The binder covered a patch of a Bacillota flavodoxin domain-containing protein where several loops, rich in glycine and tyrosine, met a helix bearing hydrophobic and basic side chains.

Target sequence: MSNKIIVYATRYGASKEYALRIAKRKDFAIFPYKEIPKSAHYDEIILVAPIYAGKIFGLKNIIKETNNAEKKKITIITVGVYNPNRDDNNLQIRNLVYNMLEKSMLELKMIHHLYGKLEIEKLSFVHKLLIQTLYRKAKKSSLEQLSENEKDIIKAIEQKRELDYYQLDKILESL

Starting design, a 70-residue minibinder: DELKEVLFVVEALINADDDDDDDIKEARAKMKEYYEKQIKKLDSSSSEEERKRIFKQLLDALFAYVQMLQ

Here is the predicted structure of the unmutated complex.
């Protein structure tokens, strides 16, 4: 029987919220990415995390923590404000993950993509300033000047989106 | 004037307090290095076309930064 754990990396909590729902529904142990007990027994990791500086947040730490003798499987659930069904973005994420897992003890099982959210009232002052400045700039541009990813960010700012638990629950069947 | 607003945000991001998280510190250091390089190119450029290109690159980097706010 497979022994799976949920691991999350998060800046503002969206990835943690998804991870908590998975852990509750599947009765998996859950850990922040820096706090996986060395005594934990598992053969598969489910990482919930955002894209971060061209990497998956927390994945480097997990690779380091699992470089012992036994291979393990990893499923990655990305959380972000771009449309999770945009094939170009998703191909880039897959290539990023393959490059990060190269020569590691982790075998990629699956990658899933979920919408995150922007709760502007919870952001630091500097991050609020960033969002406000990008929003003002984008609203001065015509729609034809904005990329699809830029439009996704504007939509995320305007809609105050809740997390996509409907899509998460569909992913649960494969975990 | 638009450039001044963007540079103000860039400066605020690179000078923000560090979290104790090593991954965030590493990303902030790489971001700082990239932005400082782009600012030097702006300071040394006399071409309006090159300045527009550098400005667009800075904006693209700022939009990409939003992805990690999860």
């Amino acid at each position: 029987m497979s022994n799976k754990i949920i691991v999350y990396a998060t800046r503002y909590g969206a990835s943690k919220e998804y991870a908590l729902r998975i852990a509750k529904r599947k009765d998996f142990a859950i850990f922040p990415y820096k706090e996986i007990p060395k005594s934990a027994h598992y053969d598969e990791i489910i990482l919930v995390a955002p894209i971060y500086a061209g990497k998956i947040f927390g994945l480097k730490n997990i690779i380091k923590e699992t470089n012992n003798a036994e291979k393990k499987k990893i499923t990655i659930i990305t959380v972000g404000v771009y449309n999770p069904n945009r094939d170009d973005n998703n191909l880039q994420i897959r290539n990023l993950v393959y490059n990060m897992l190269e020569k590691s003890m982790l075998e990629l099982k699956m990658i899933h993509h979920l919408y995150g959210k922007l709760e502007i009232e919870k952001l630091s002052f500097v991050h609020k300033l960033l969002i406000q400045t990008l929003y003002r700039k984008a609203k001065k541009s015509s729609l034809e000047q904005l990329s699809e990813n830029e439009k996704d960010i504007i939509k995320a700012i305007e809609q105050k989106r809740e997390l996509d638990y409907y899509q998460l629950d569909k992913i649960l069947e494969s975990l | 004037d638009e450039l001044k607003e963007v540079l103000f945000v860039v400066e605020a991001l690179i000078n923000a307090d560090d979290d104790d998280d090593d991954d965030i510190k590493e990303a902030r250091a790489k971001m700082k290095e990239y932005y400082e390089k782009q600012i030097k190119k702006l300071d040394s450029s006399s071409s309006e076309e090159e300045r527009k290109r550098i400005f667009k690159q800075l904006l693209d980097a700022l939009f990409a930064y939003v992805q990690m706010l999860q």

The binder's first helix lay along target residues V126 to K137, and its second met the loop around Y52. Its third ran past target L130 and L134 to a tail, L69 and Q70, that reached into the loops. Each trial altered the baseline, the best design so far. All structures and binding effects were computed, and however reasonable they seem, none was measured.

The first trial, K56M/L62N/F63Y, left predicted affinity essentially unchanged. In the third helix, M56 gave up the salt bridge to target E150, and N62 kept target L130 but lost L134. Y63 retained the phenylalanine's contacts and added hydrogen bonds involving target Y82 and L134, which may have offset those losses.

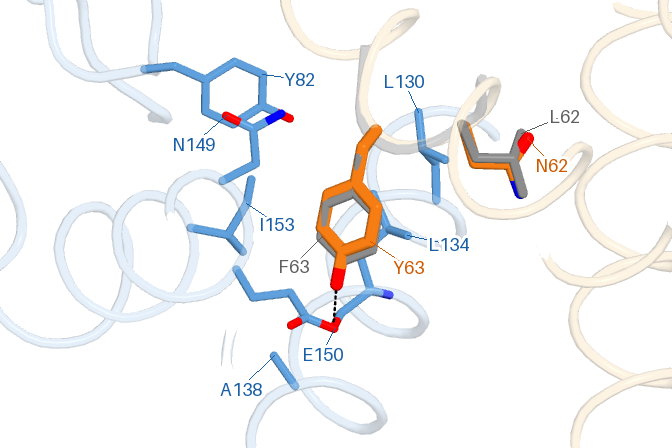
F63Y and L62N near target Y82, L130, L134 and E150, with old side chains gray, new ones orange and target residues blue. Here and below, any dashes link polar atoms that lie close in one sampled model; the text goes by what most predictions agree on, which may be fewer bonds.

D19Y/L62Y/M68F brought a large predicted loss. Loop residue 19 traded its salt bridge with target R11 for simple contact. Y62 kept the leucine's partners, while F68 reached target F57 as well as Y52. The first helix lost contacts with target L129 and T133, so the added bulk may have shifted the binder.

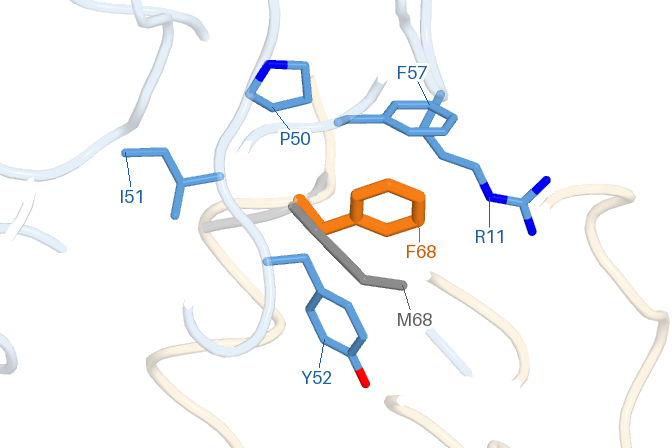
M68F beside target R11, Y52 and F57.

With L13K/R28L, predicted affinity fell sharply, and the binder could not be placed reliably. Removing R28 from the second helix should have eased repulsion from target R11. Suspicion therefore rested on K13, a charge where the first helix had met hydrophobic target V126, though neither change was tested alone.

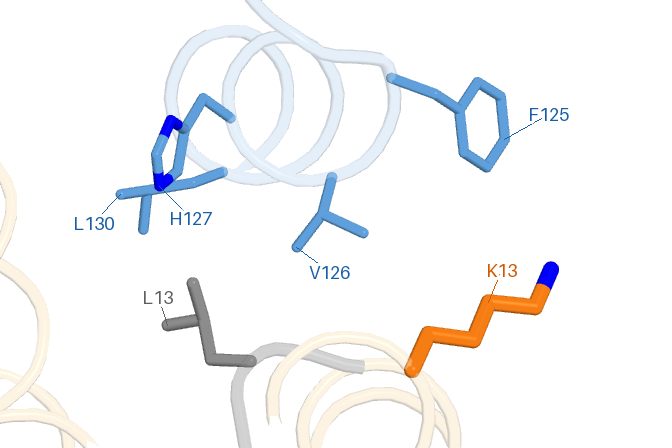
L13K, overlaid on the baseline's pose, near target V126 and L130.

The modelled interface deteriorated severely under I24V/L62F/Q70S. V24, in the second helix, kept target F57 but lost R11 and Y52, while F62 preserved the leucine's contacts. Q70 had hydrogen-bonded through its backbone to target T10, G13, A14 and S15, and had also bonded to the backbone of K117. Serine retained only a contact with G116, suggesting that the longer side chain helped seat the terminal backbone.

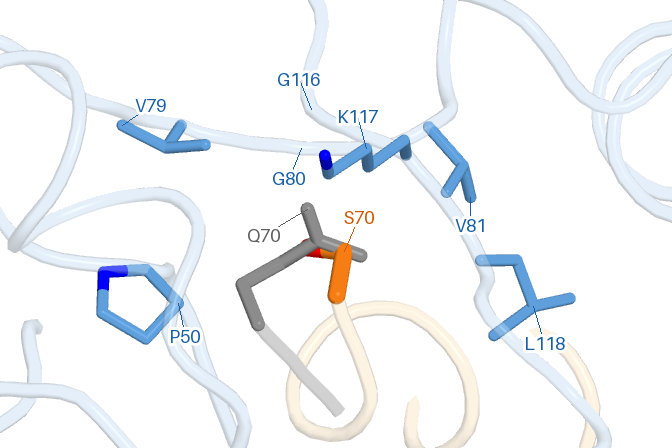
Q70S among target P50, V79, G80, G116 and K117.

L13W/A27P produced a large predicted loss. Despite its size, W13 only grazed target V126, and binder A12 lost that contact too. In the second helix, P27 met target K55 instead of Y52. Proline lacks the amide hydrogen needed for helical bonding, so local distortion may have contributed.

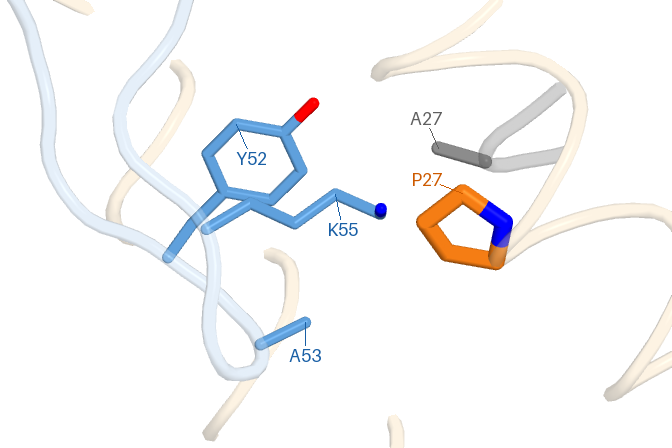
A27P beside target Y52, A53 and K55.

Predicted affinity dropped steeply with E5R/L69E. In the first helix, E5 had lightly brushed target T133 and R136, whereas arginine brought a like charge near K140. In the tail, E69 kept target H127 but exchanged Y12 for Y52. Both charge repulsion and the loss of a hydrophobic side chain were plausible costs.

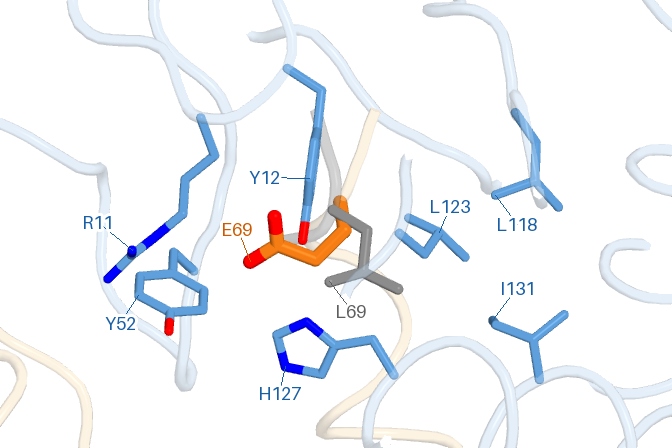
L69E near target Y12, Y52, H127 and I131.

For I24T/L59F/L69H, the result was a large predicted loss. T24 made none of the isoleucine's contacts consistently, and H69 hydrogen-bonded to target H127 but lost Y12. In the third helix, F59 extended beyond target K137 to L134, A138 and E150. These additions apparently could not compensate for more polar residues at 24 and 69.

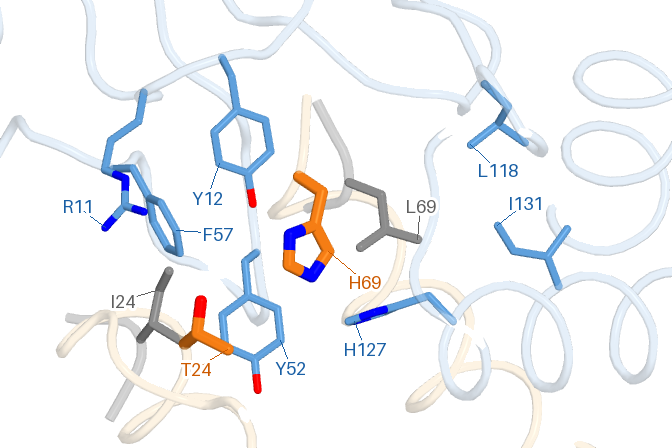
L69H and I24T with target R11, Y12, Y52, F57 and H127.

L59V/L62K/Q67S caused predicted affinity to fall sharply, leaving no dependable binding geometry. Lysine put a charge where L62 had rested against target L130 and L134. Serine was perhaps too short to replace Q67's hydrogen bond to the target V81 backbone, and valine generally suits helices less well than leucine. Their separate effects could not be resolved.

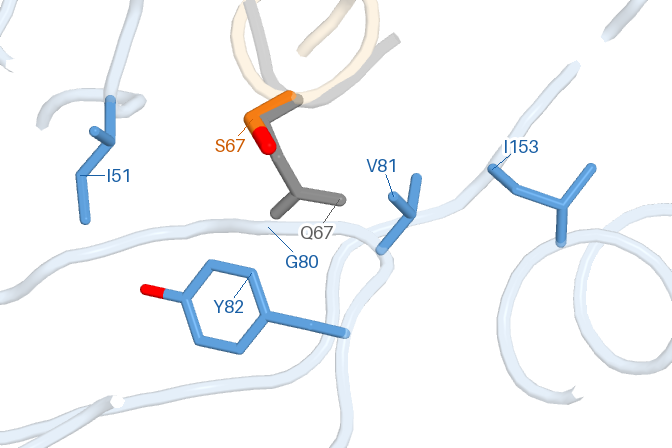
Q67S near target G80, V81 and Y82.

A27E/M68D/L69R also gave a large predicted loss and an uncertain placement. Binder A27 and M68 had both touched target Y52, and L69 had lain against Y12 and H127. Charging all three probably made this aromatic surface costly to cover, since charged groups must shed water to be buried.

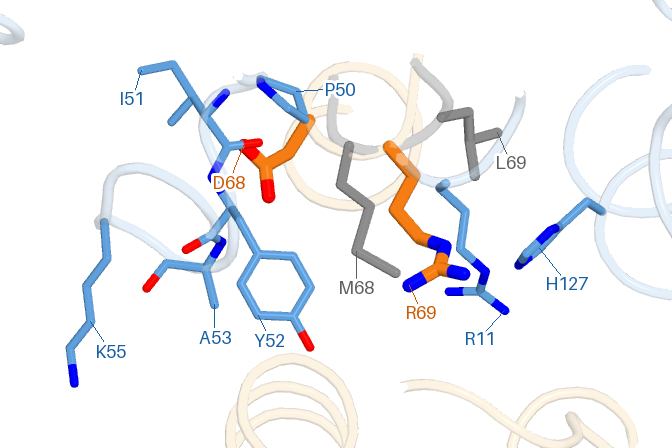
M68D and L69R, overlaid on the baseline's pose, near target R11, Y52 and H127.

The modelled interface deteriorated with M68T/Q70F. T68 stayed against target Y52 and added a hydrogen bond to R11. F70 found target V81, L118 and A156 but forfeited the glutamine's whole hydrogen-bond network. As with serine, the terminal backbone lost its hold on the loop, the likelier source of the cost.

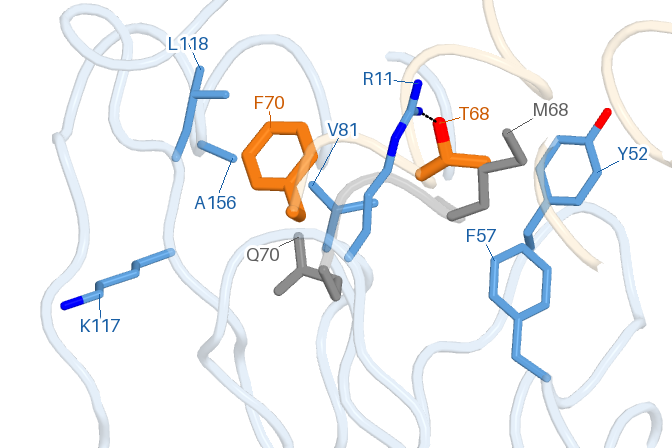
Q70F and M68T with target R11, Y52, V81, L118 and A156.

E2D/L59Q/M68T yielded a predicted gain and became the baseline. In the first helix, D2 formed a salt bridge with target K137, which the glutamate had merely touched. Q59 made only faint contact with target L134 and K137, and T68 met both Y52 and F57. The credit could not be divided, but T68's presence here pointed further to Q70F as the previous trial's problem.

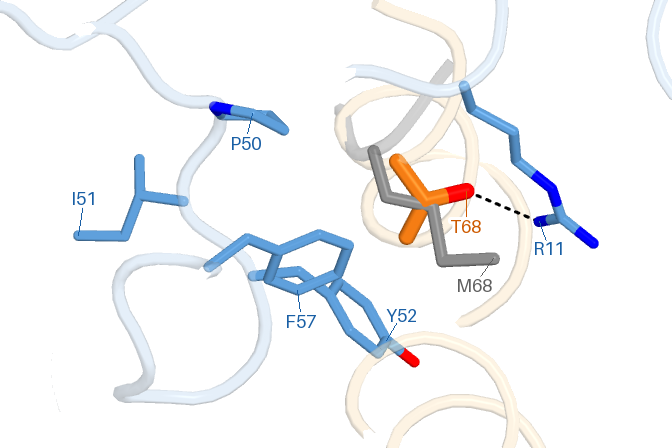
M68T beside target R11, Y52 and F57.

Against this baseline, D18Y/F63I/Y65I gave a predicted loss. Loop residue 18, previously without a consistent partner, gained target S124 and H127. In the third helix, I63 picked up target Y82 but lost L146 and I154. I65 moved to target L130, abandoning the tyrosine's hydrogen bond to R11 and contact with Y52. Shorter, branched side chains may have covered this surface less well than the rings.

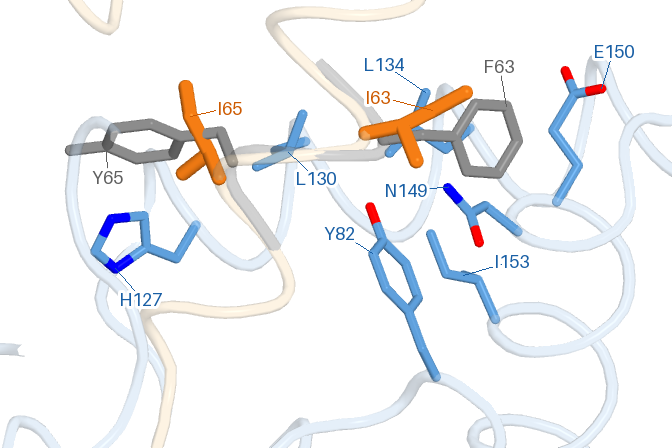
F63I and Y65I near target Y82, L130, L134 and I153.

L13V/D21L made no appreciable difference to predicted affinity, and the baseline stood. V13 lost target L130 and scarcely reached V126. In the loop, L21 exchanged a hydrogen bond to target Y33 for contact with F57, while binder D22 bonded to Y33 through its backbone. Position 13 thus seemed to tolerate a smaller aliphatic residue.

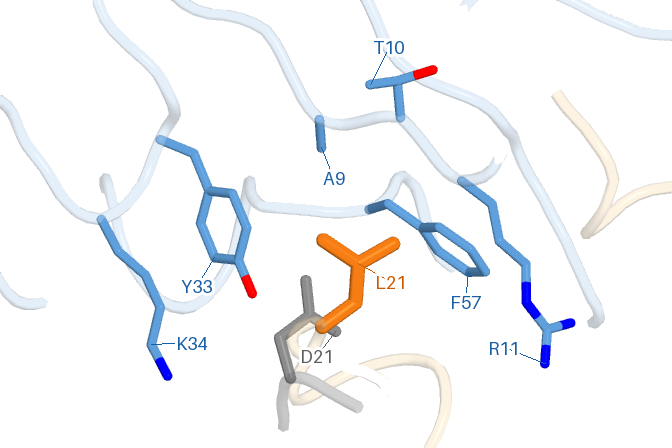
D21L near target Y33, K34 and F57.

The modelled interface was about as good with E26H/Y65W, which was not adopted. H26, in the second helix, surrendered the salt bridges to target K55 and K60. W65 kept target Y52, added L130, and hydrogen-bonded to H127 instead of R11. Either the salt bridges mattered little or the larger ring made up for them.

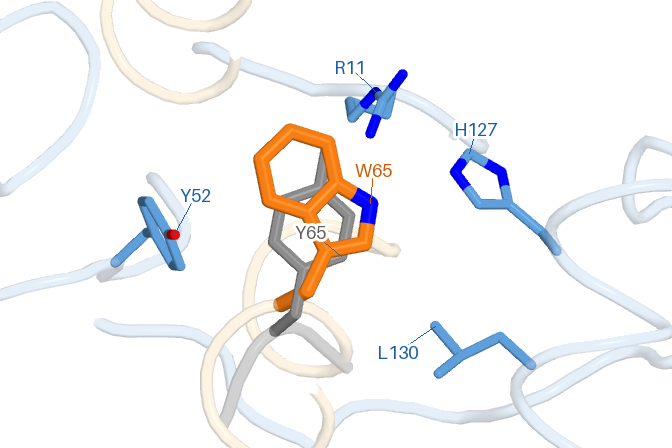
Y65W among target R11, Y52, H127 and L130.

Predicted affinity rose with Y34I/F55Y, and both changes were carried forward. Binder position 34, in the second helix, had no regular contact with the target before or after, and Y55, in the third, touched target K137 less than phenylalanine had. Binder K30 gained a contact with target Y52, but the contacts offered no clear explanation.

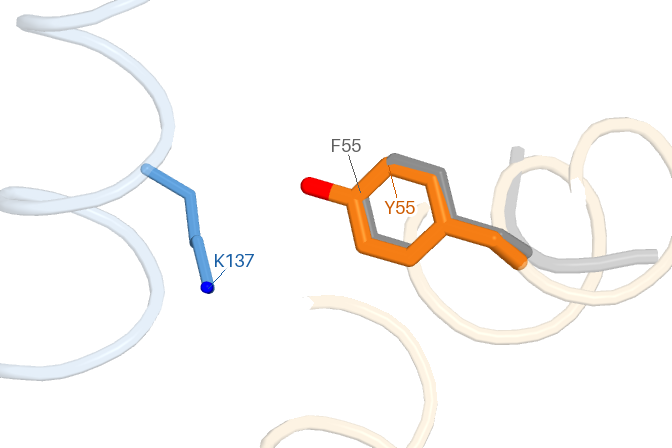
F55Y beside target K137.

K56R/A64D left predicted affinity level with the new baseline and was not kept. Although still positive, R56 lost the salt bridge to target E150 and the hydrogen bond to the Q145 backbone. D64, in the third helix, settled against target Y52, which alanine had only skimmed. Together with K56M, this suggested that the lysine was dispensable.

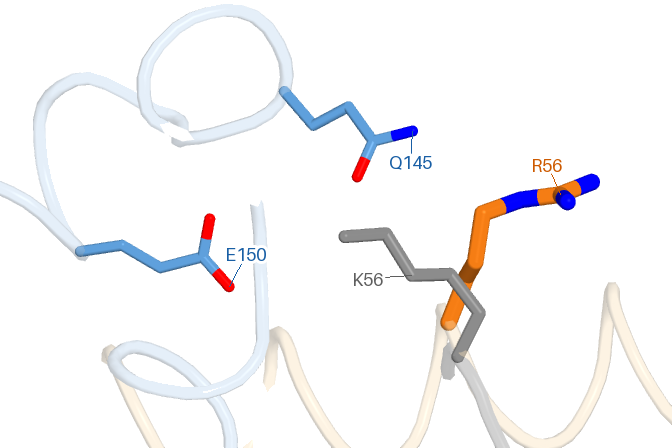
K56R near target Q145 and E150.

F63M/A64D/V66A brought neither a predicted gain nor a loss. M63 kept target L134, E150 and I153, exchanged L146 and I154 for Y82 and N149, and formed a backbone hydrogen bond to Y82. D64 again met target Y52. A66 largely withdrew from the valine's partners, target L118, L130, I131 and I153, a loss the other changes may have masked.

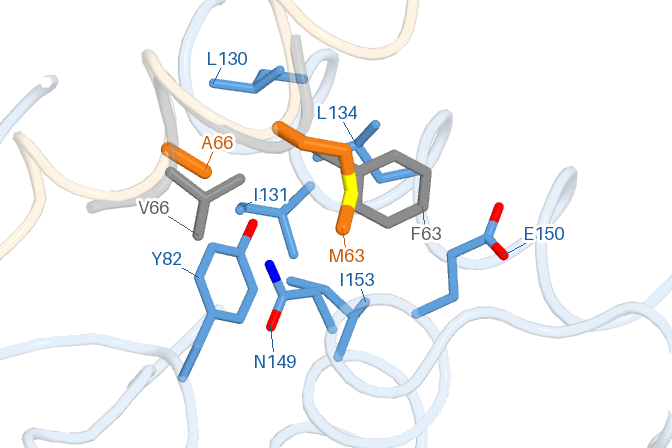
F63M and V66A near target Y82, L130, I131, L134 and I153.

The best design overall carried E2D/Y34I/F55Y/L59Q/M68T, with a confidently modelled interface and a predicted gain over the start.

Final design: DDLKEVLFVVEALINADDDDDDDIKEARAKMKEIYEKQIKKLDSSSSEEERKRIYKQLQDALFAYVQTLQ

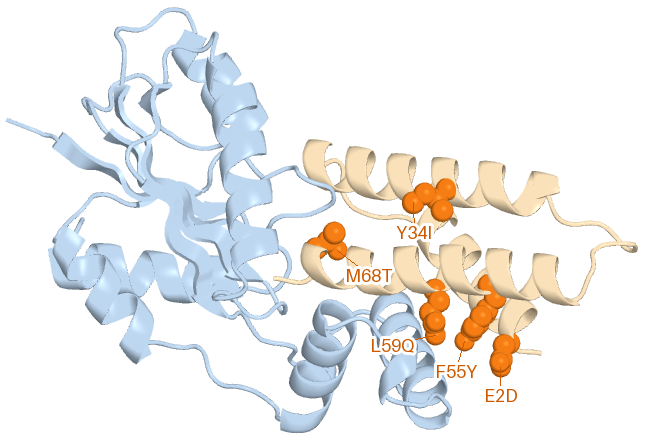
The final complex, target pale blue and binder pale orange, with side chains that differ from the start shown as orange spheres.

Because changes came in groups, the preferences of individual positions remained inferences. The predictions favored a tail with glutamine at 70, its backbone bonded to the target's T10 to S15 segment, and leucine at 69 against target Y12 and H127. They also favored an aliphatic residue at binder position 13 facing target V126, isoleucine at 24 by R11 and F57, and alanine at 27 by Y52. In the third helix, the preferred set was leucine at 62, phenylalanine at 63 (with tyrosine or methionine tolerated), a hydrogen-bonding aromatic at 65, glutamine at 67 and threonine at 68. Acidic residues at binder positions 2 and 5 suited target R136, K137 and K140, whereas the salt bridges from 26 and 56 appeared expendable.

The predictions argued against replacing Q70, putting polar or charged residues at 69, shrinking I24, placing lysine or tryptophan at 13, proline or glutamate at 27, or lysine or an aromatic ring at 62.